Engineer: The target is an OB domain-containing protein from Candidatus Moranbacteria bacterium: MDNEYVELKNLEQYIGQQVRISGIVEEIEDHGGILFLNIRDLEFFIRALVIPDKERAFSVAKNIKRGYLVDLLGLVKKSPLSSNDFLCEIEVETLAIISARTRVANIIKIAESE

The starting antibody Fv, numbered sequentially along each chain, is: VH: QVQLQESGPGLVKPSETLSLTCTVSGGSILSEYEPSGWIRQPPGKGLEWIGSIFYNEYISYNPSLKSRVTISVDTSKNQFSLKMNSMTAADTAVYYCARIPEKLRNLSTGEEGKQKAYWGQGTLVTVSS VL: QSALTQPPSVSGAPGQRVAISCTGSSANIGPDTPVHWYQQLPRTAPKLLIYGNDKRPSGVPDRFSGSQSGTSASLVITGLQPEDEADYFCQSREDGTPYIVFGTGTKVTVL

Predicted starting complex, target first:
Amino acid sequence: MDNEYVELKNLEQYIGQQVRISGIVEEIEDHGGILFLNIRDLEFFIRALVIPDKERAFSVAKNIKRGYLVDLLGLVKKSPLSSNDFLCEIEVETLAIISARTRVANIIKIAESE
Amino acid sequence: QVQLQESGPGLVKPSETLSLTCTVSGGSILSEYEPSGWIRQPPGKGLEWIGSIFYNEYISYNPSLKSRVTISVDTSKNQFSLKMNSMTAADTAVYYCARIPEKLRNLSTGEEGKQKAYWGQGTLVTVSS
Amino acid sequence: QSALTQPPSVSGAPGQRVAISCTGSSANIGPDTPVHWYQQLPRTAPKLLIYGNDKRPSGVPDRFSGSQSGTSASLVITGLQPEDEADYFCQSREDGTPYIVFGTGTKVTVL
Repeated sequence: MDNEYVELKNLEQYIGQQVRISGIVEEIEDHGGILFLNIRDLEFFIRALVIPDKERAFSVAKNIKRGYLVDLLGLVKKSPLSSNDFLCEIEVETLAIISARTRVANIIKIAESE
Repeated sequence: QVQLQESGPGLVKPSETLSLTCTVSGGSILSEYEPSGWIRQPPGKGLEWIGSIFYNEYISYNPSLKSRVTISVDTSKNQFSLKMNSMTAADTAVYYCARIPEKLRNLSTGEEGKQKAYWGQGTLVTVSS
Repeated sequence: QSALTQPPSVSGAPGQRVAISCTGSSANIGPDTPVHWYQQLPRTAPKLLIYGNDKRPSGVPDRFSGSQSGTSASLVITGLQPEDEADYFCQSREDGTPYIVFGTGTKVTVL
């Protein structure tokens, strides 16, 4: 069991590996029945994808809103786009809501995360 | 402009496997906005969705066909394919590859993005001895 | 996978109004499962006509309009023209899944 979080700035080092991350949900989008979560800390953001086959994580993701603090375990994969903006993203295995939506000012204070 | 083109045999014997390929030109095979997939239409009848390929190469299948269908993607050739086992006369249809609209929705705002559809011209597959 | 129910045919004279229903259930037509509409001219691939219940893609005339209420959707053609003679299909998605569902199709005849 690995309880140690990986920082978003270092995700490229973990391509092909399962990692644990946490962060604030900035956006959530439904793209034809798969869910995209844009998750950030103070400096970095990443995209996490939740497919319906991960039934428990998918059910949690449907209840997520902007500003929620979340915790997830997922596989870091190289982005399928040829863009230089994003080298990797996470396919979610497990997902939990740590804290419900907070005010924007509280998002900046990640160390006080709920 | 994205264009889709089906290729493959037009005649398949009963019990054999159909194999079709869709070649994508004018854009990338994977799209965040419109998954790519296969749809069929028996002559004079309605449309039946077979399966879709998503941005991250996740593949979803029509549950009624899943046991005998395999969809695959080859990003290096900008192609995706359909294999359907155990063909019968009931499988005679025009087969389309397509990118069709999904619900593309920002769940925080409720806003929906503009959506487009791209269809190949279709290829008739006849199942006959 | 269930189909959405449409009337098999409707007809009208040029200039008239026709309406096509698309009937589903709470599992496939509702607030989170918008309905899309396609026009299919003879021997051609379908063309997107309406998306998101009521939005027209660029190039689709404003005489085509869509709506959704409850577990049903409707496509309305006003000012019917001879080139509107085609098959029309609705499409949605089973709620909470990526499974796409099409309607049974409606033939529009211009008299």

Analyst: Every structure and binding outcome here is computed, not measured.

Engineer: The first round puts heavy-chain asparagine in place of Tyr55, threonine in place of Asn106 and valine in place of Leu107. Is predicted binding up, down or flat?

Analyst: Far down. In the starting design, Tyr55 in CDR-H2 rests against the target's Phe36, Leu49, Pro80 and Leu81 and hydrogen-bonds to its Glu89. In CDR-H3, Asn106 bonds to target Glu27, and Leu107 pairs backbones with target Ile28. The variant has no reliable pose, so the blame can't be apportioned.

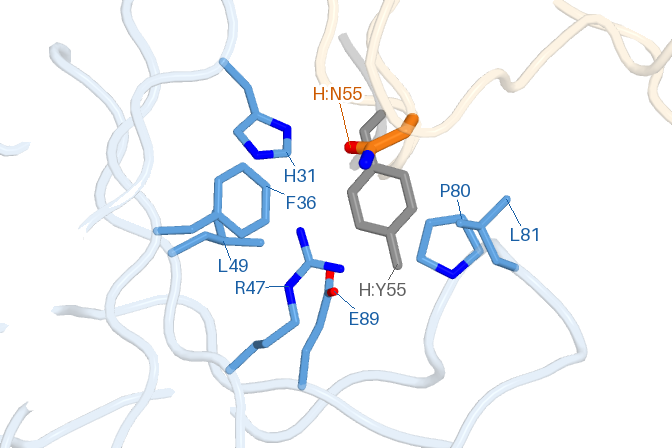
Asparagine in place of heavy-chain Tyr55 near target Phe36, Leu49 and Glu89, with the old side chain gray, the new orange and the target blue. Only one of the repeated predictions is pictured each time, with dashes for its possible hydrogen bonds; only those that persist from model to model count as bonds in the text.

Engineer: Might heavy-chain threonine in place of Asn56, asparagine in place of Tyr58 and proline in place of Glu102 be expected to bind more poorly?

Analyst: Yes, much poorer binding is expected. Asn56 hydrogen-bonds to target Glu91, Tyr58 covers target Ile34, Ile51 and Pro52 and bonds to Asp53, and Glu102 touches target Gly32. Shortening CDR-H2 side chains or constraining CDR-H3 with proline could each hurt, but no dependable complex emerges to tell us.

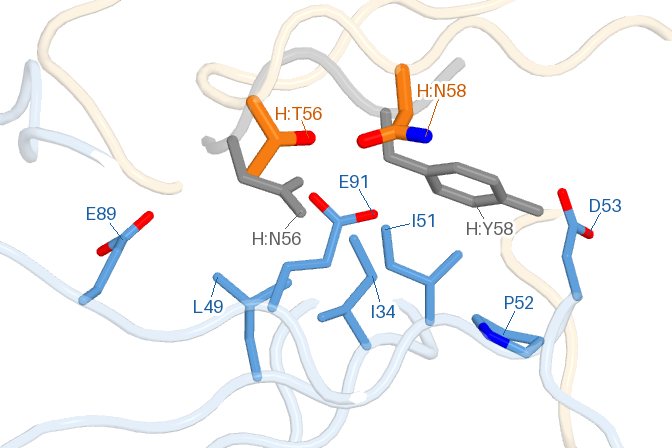
Heavy-chain threonine in place of Asn56 and asparagine in place of Tyr58, near target Ile51, Asp53 and Glu91.

Engineer: Take heavy-chain phenylalanine in place of Tyr58 and isoleucine in place of Arg105, plus light-chain asparagine in place of Gly96. A stronger or weaker candidate?

Analyst: Weaker, the prediction suggests. Phe58 keeps the ring's packing but lacks the hydroxyl that bonds to target Asp53. Ile105 retains the backbone bond to target Asp30, and light-chain Asn96 adds a hydrogen bond to target Lys62. The missing hydroxyl or the lost positive charge may matter, though neither is isolated.

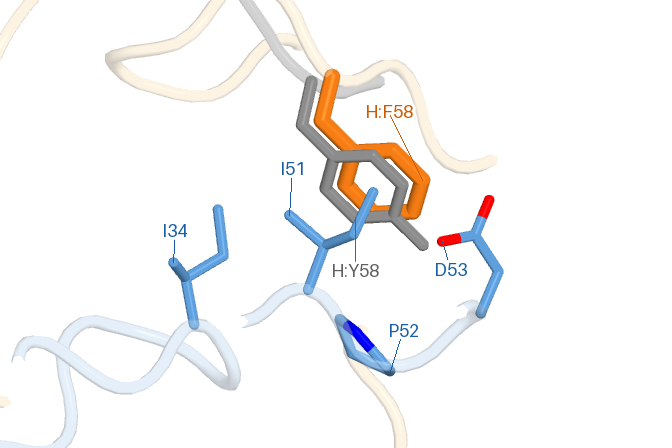
Phenylalanine in place of heavy-chain Tyr58, beside target Ile34, Ile51, Pro52 and Asp53.

Engineer: Describe how leucine in place of heavy-chain Tyr55 binds, compared with the current lead.

Analyst: Far more weakly, as modelled, with no trustworthy pose. Leucine is hydrophobic but offers neither a broad ring for the patch around target Phe36 nor a hydroxyl for target Glu89. The site probably wants tyrosine's combination, which would also fit the earlier result with asparagine.

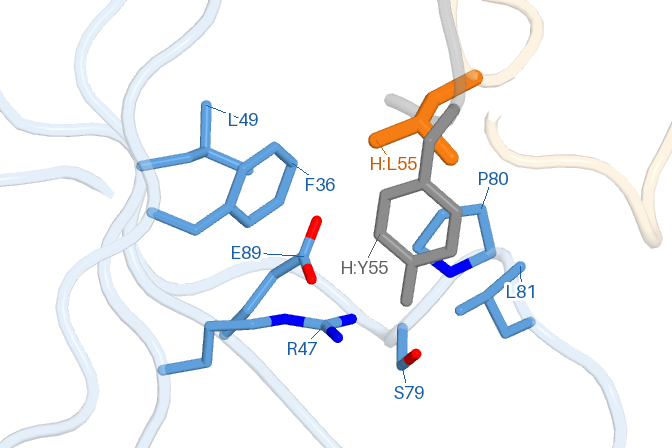
Leucine in place of heavy-chain Tyr55, among target Phe36, Leu49, Leu81 and Glu89.

Engineer: What does proline in place of heavy-chain Glu32 do to predicted affinity?

Analyst: Lowers it. Proline at this CDR-H1 position preserves the backbone bond to target His31 and the contact with target Leu81, but gives up the salt bridge to target Arg47. That charge pair is the likely loss.

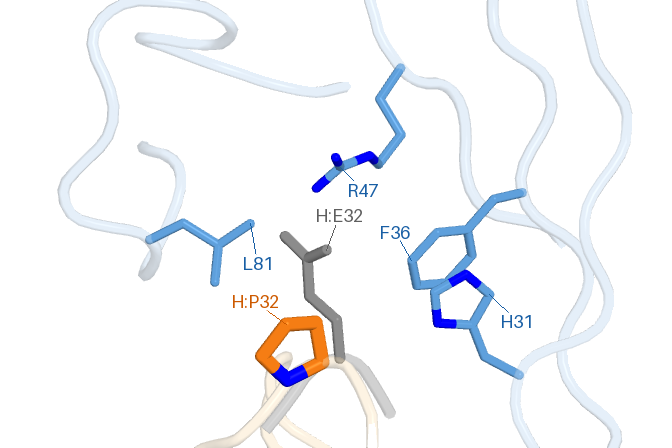
Proline in place of heavy-chain Glu32, near target His31, Arg47 and Leu81.

Engineer: With aspartate in place of light-chain Arg93, is computed binding up, down or flat?

Analyst: About flat. Arg93 in CDR-L3 forms a salt bridge with target Asp30 and touches target Gly32, whereas aspartate makes no lasting contact. Heavy-chain Lys103 picks up a bridge to that same Asp30, which may compensate. The starting design stays the current lead.

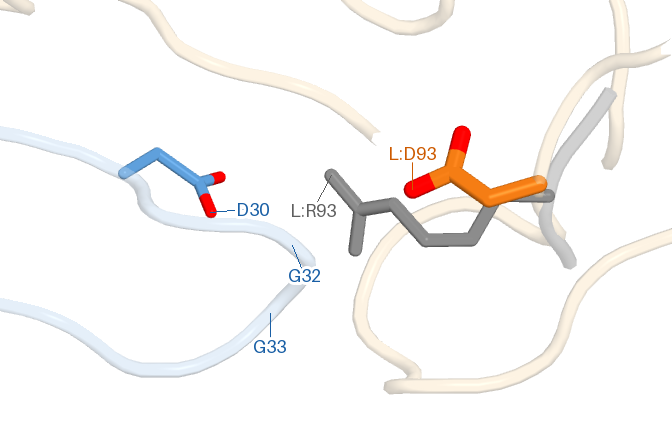
Aspartate in place of light-chain Arg93, near target Asp30, Gly32 and Gly33.

Engineer: Might tyrosine in place of light-chain Pro98 be expected to bind more poorly?

Analyst: No, binding should be similar. Both residues lie against target Pro52. Elsewhere, heavy-chain Tyr58 loses some packing while heavy-chain Leu30, Asn56 and Lys103 gain some, so the changes may cancel. The replacement isn't kept.

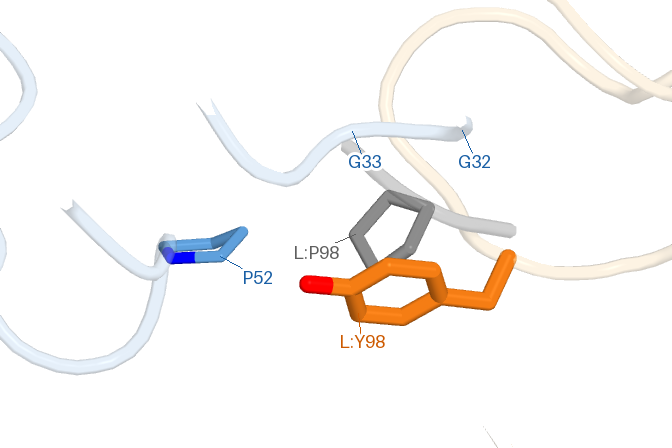
Tyrosine in place of light-chain Pro98, near target Gly33 and Pro52.

Engineer: Would phenylalanine in place of heavy-chain Ser108 make a stronger or weaker candidate?

Analyst: Stronger, by prediction. The CDR-H3 serine only grazes the target. Phenylalanine spreads across the target strand from Val25 to Ile28 and the neighboring Lys65 and Arg66. Even charged residues have nonpolar stretches a ring can cover, and that added packing seems to outweigh heavy-chain Leu107 losing touch with target Asp30. This becomes the current lead.

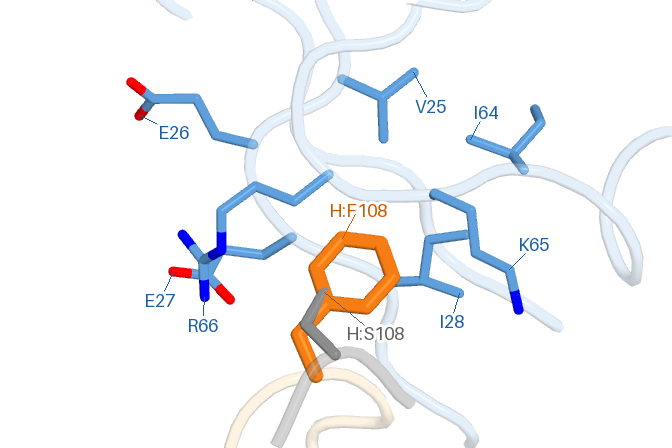
Phenylalanine in place of heavy-chain Ser108, with target Val25 through Ile28, Lys65 and Arg66.

Engineer: Describe how threonine in place of heavy-chain Tyr33 compares with that lead.

Analyst: It is modelled to bind more tightly, and is carried forward. Yet Tyr33 in CDR-H1 touches target His31, Phe36 and Leu81 and hydrogen-bonds to Arg47, while threonine makes no consistent contact. The contacts don't explain the gain.

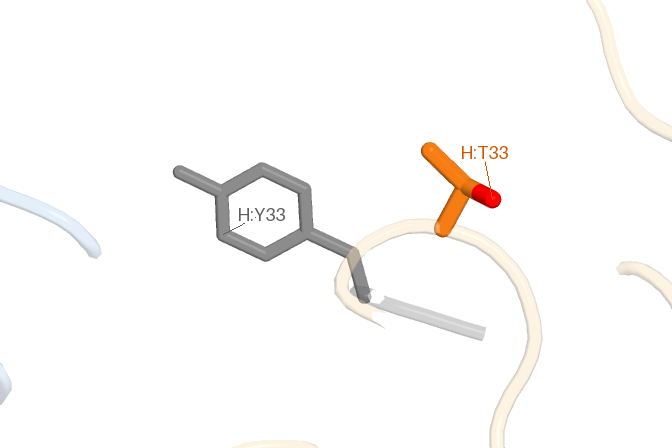
Threonine in place of heavy-chain Tyr33, with the old binder overlaid on the new pose and no target residue close enough to draw.

Engineer: What does lysine in place of heavy-chain Arg105 do to affinity?

Analyst: It is predicted to lower it. Both are positive, and both make the same backbone-to-backbone bond with target Asp30. Arginine appears to be preferred for something these contacts don't reveal.

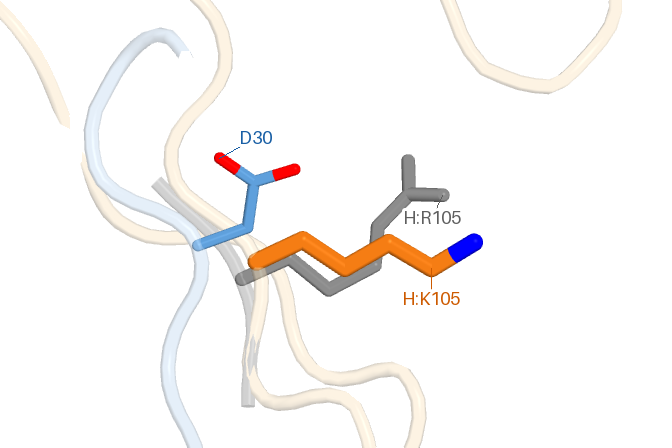
Lysine in place of heavy-chain Arg105, beside target Asp30.

Engineer: Up, down or flat for valine in place of heavy-chain Phe54?

Analyst: Down, as computed. Valine still touches target Gly32 and Ile34, but its CDR-H2 neighbors rearrange. Tyr55 loses target Leu81, and Asn56 trades target Leu49 for Pro80 and yields its bond with target Glu91 to Tyr58. The ring may help hold this loop in position.

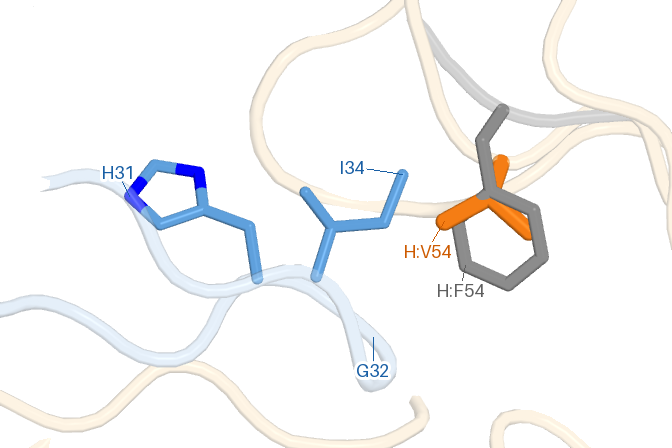
Valine in place of heavy-chain Phe54, near target His31, Gly32 and Ile34.

Engineer: Might heavy-chain isoleucine in place of Leu30, serine in place of Glu32 and valine in place of Glu112 be expected to bind more poorly?

Analyst: Yes, far poorer binding is expected. Position 30 still touches target Pro80, and position 112 has no stable contact either way. Ser32 loses both the bridge to target Arg47 and the bond to target His31, and heavy-chain Lys103 loses its backbone bond to target Gly32. New light-chain contacts apparently don't compensate. The proline result makes position 32 a suspect, though the other replacements may contribute.

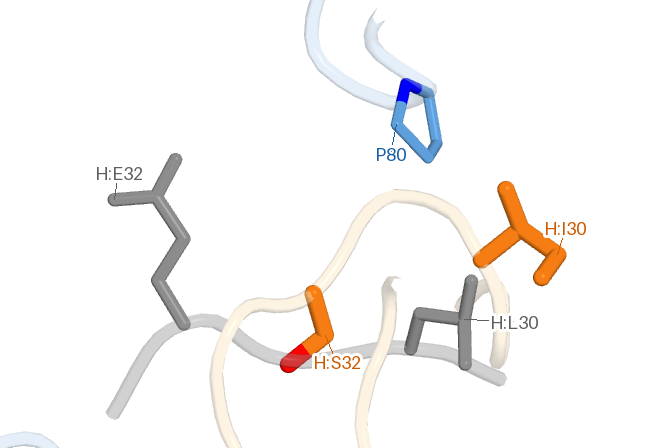
Heavy-chain serine in place of Glu32 and isoleucine in place of Leu30, with target Pro80 and the old binder overlaid on the new pose.

Engineer: Consider heavy-chain histidine in place of Tyr58, tryptophan in place of Leu107 and leucine in place of Phe108. Stronger or weaker?

Analyst: Much weaker, the prediction indicates, and no credible pose forms. Tryptophan may crowd the spot where Leu107 meets target Ile28, leucine may cover less than Phe108 does, and histidine may miss target Asp53. Their effects can't be separated.

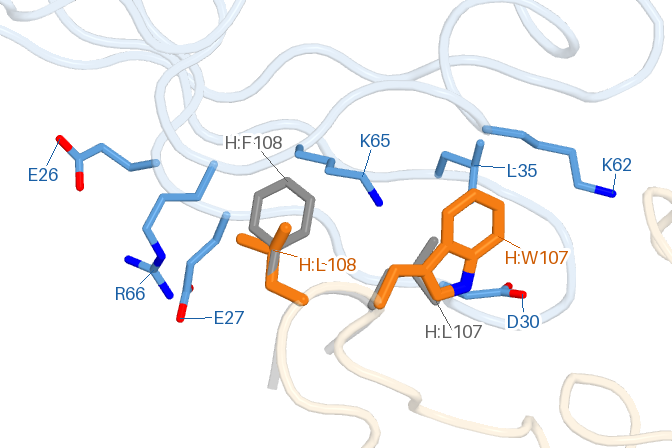
Heavy-chain leucine in place of Phe108 and tryptophan in place of Leu107, near target Glu27, Asp30, Lys65 and Arg66.

Engineer: Describe the binding with heavy-chain arginine in place of Tyr58 and glycine in place of Lys103, plus light-chain threonine in place of Pro98.

Analyst: It is predicted to be tighter, so all three enter the current lead. Arg58 gives up some of tyrosine's packing, keeps target Ile51 and forms a salt bridge with target Asp53. Gly103 loses lysine's bridge to target Asp30 but keeps the backbone bond to target Gly32. Thr98 touches target Gly33 instead of Pro52, and light-chain Asp32 gains a bridge to target Lys62. The new charge pairs plausibly help, but the credit belongs to the set.

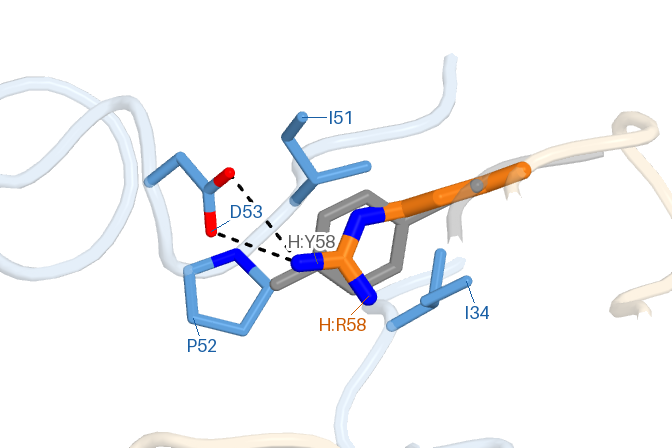
Arginine in place of heavy-chain Tyr58, near target Ile34, Ile51, Pro52 and Asp53.

Engineer: What does serine in place of heavy-chain Phe108 do to predicted affinity?

Analyst: Lowers it. Broad packing shrinks to a brush with target Glu27, Ile28 and Arg66, despite small gains elsewhere. This reversal supports the ring's value in a second background, and Phe108 stays.

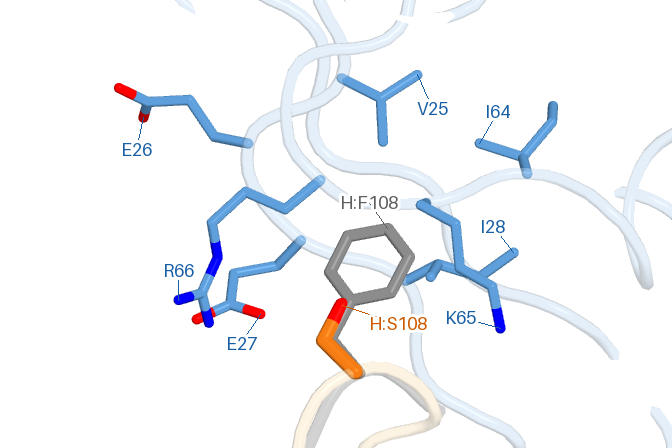
Serine in place of heavy-chain Phe108, with target Val25 through Ile28, Ile64, Lys65 and Arg66.

Engineer: Is computed binding up, down or flat with tyrosine in place of heavy-chain Phe54?

Analyst: Essentially flat, so phenylalanine remains. Either ring sits against target Ile34, and the hydroxyl gains no target partner. Heavy-chain Glu32 and Glu102 shed some packing, at little apparent cost.

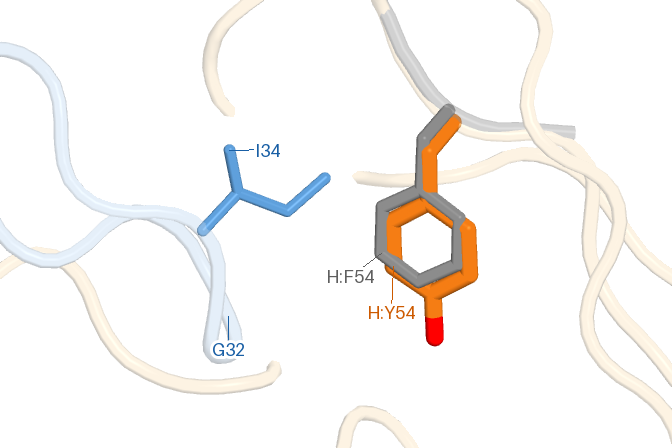
Tyrosine in place of heavy-chain Phe54, near target Gly32 and Ile34.

Engineer: Which design is best overall?

Analyst: The one carrying heavy-chain Thr33, Arg58, Gly103 and Phe108 with light-chain Thr98. It has a confidently modelled interface and is predicted to bind far better than the start: VH: QVQLQESGPGLVKPSETLSLTCTVSGGSILSETEPSGWIRQPPGKGLEWIGSIFYNERISYNPSLKSRVTISVDTSKNQFSLKMNSMTAADTAVYYCARIPEGLRNLFTGEEGKQKAYWGQGTLVTVSS VL: QSALTQPPSVSGAPGQRVAISCTGSSANIGPDTPVHWYQQLPRTAPKLLIYGNDKRPSGVPDRFSGSQSGTSASLVITGLQPEDEADYFCQSREDGTTYIVFGTGTKVTVL

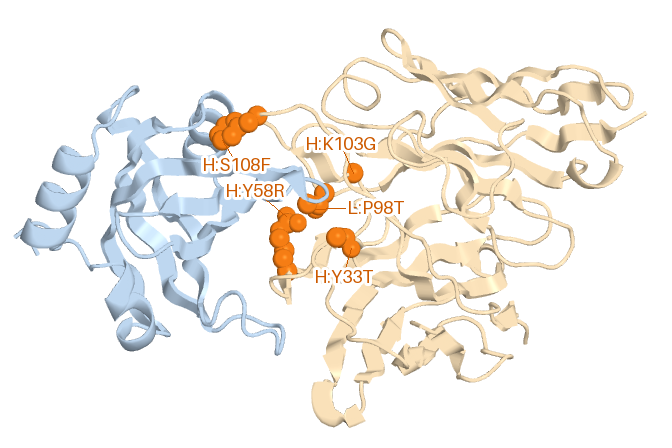
The whole final complex, with the target pale blue, the binder pale orange and side chains that differ from the start as orange spheres.

Engineer: What does this target want from a binder?

Analyst: The predictions favor well-placed rings on the heavy chain: tyrosine at 55 for the patch around target Phe36 and Glu89, phenylalanine at 108 over the target's Val25 to Ile28 strand, and either ring at 54 against target Ile34. They favor heavy-chain Glu32 opposite target Arg47 and, within the combination tried, Arg58 opposite target Asp53. Heavy-chain positions 103, 105 and 107 bond through their backbones to target Gly32, Asp30 and Ile28, with arginine preferred at 105. Light-chain positions 93 and 98 appear more forgiving.

They argue against swapping those rings for smaller side chains, removing the acid at heavy-chain 32, or assuming that similar residues are interchangeable. They also caution against keeping a residue just because it touches the target, since threonine is favored over tyrosine at heavy-chain 33.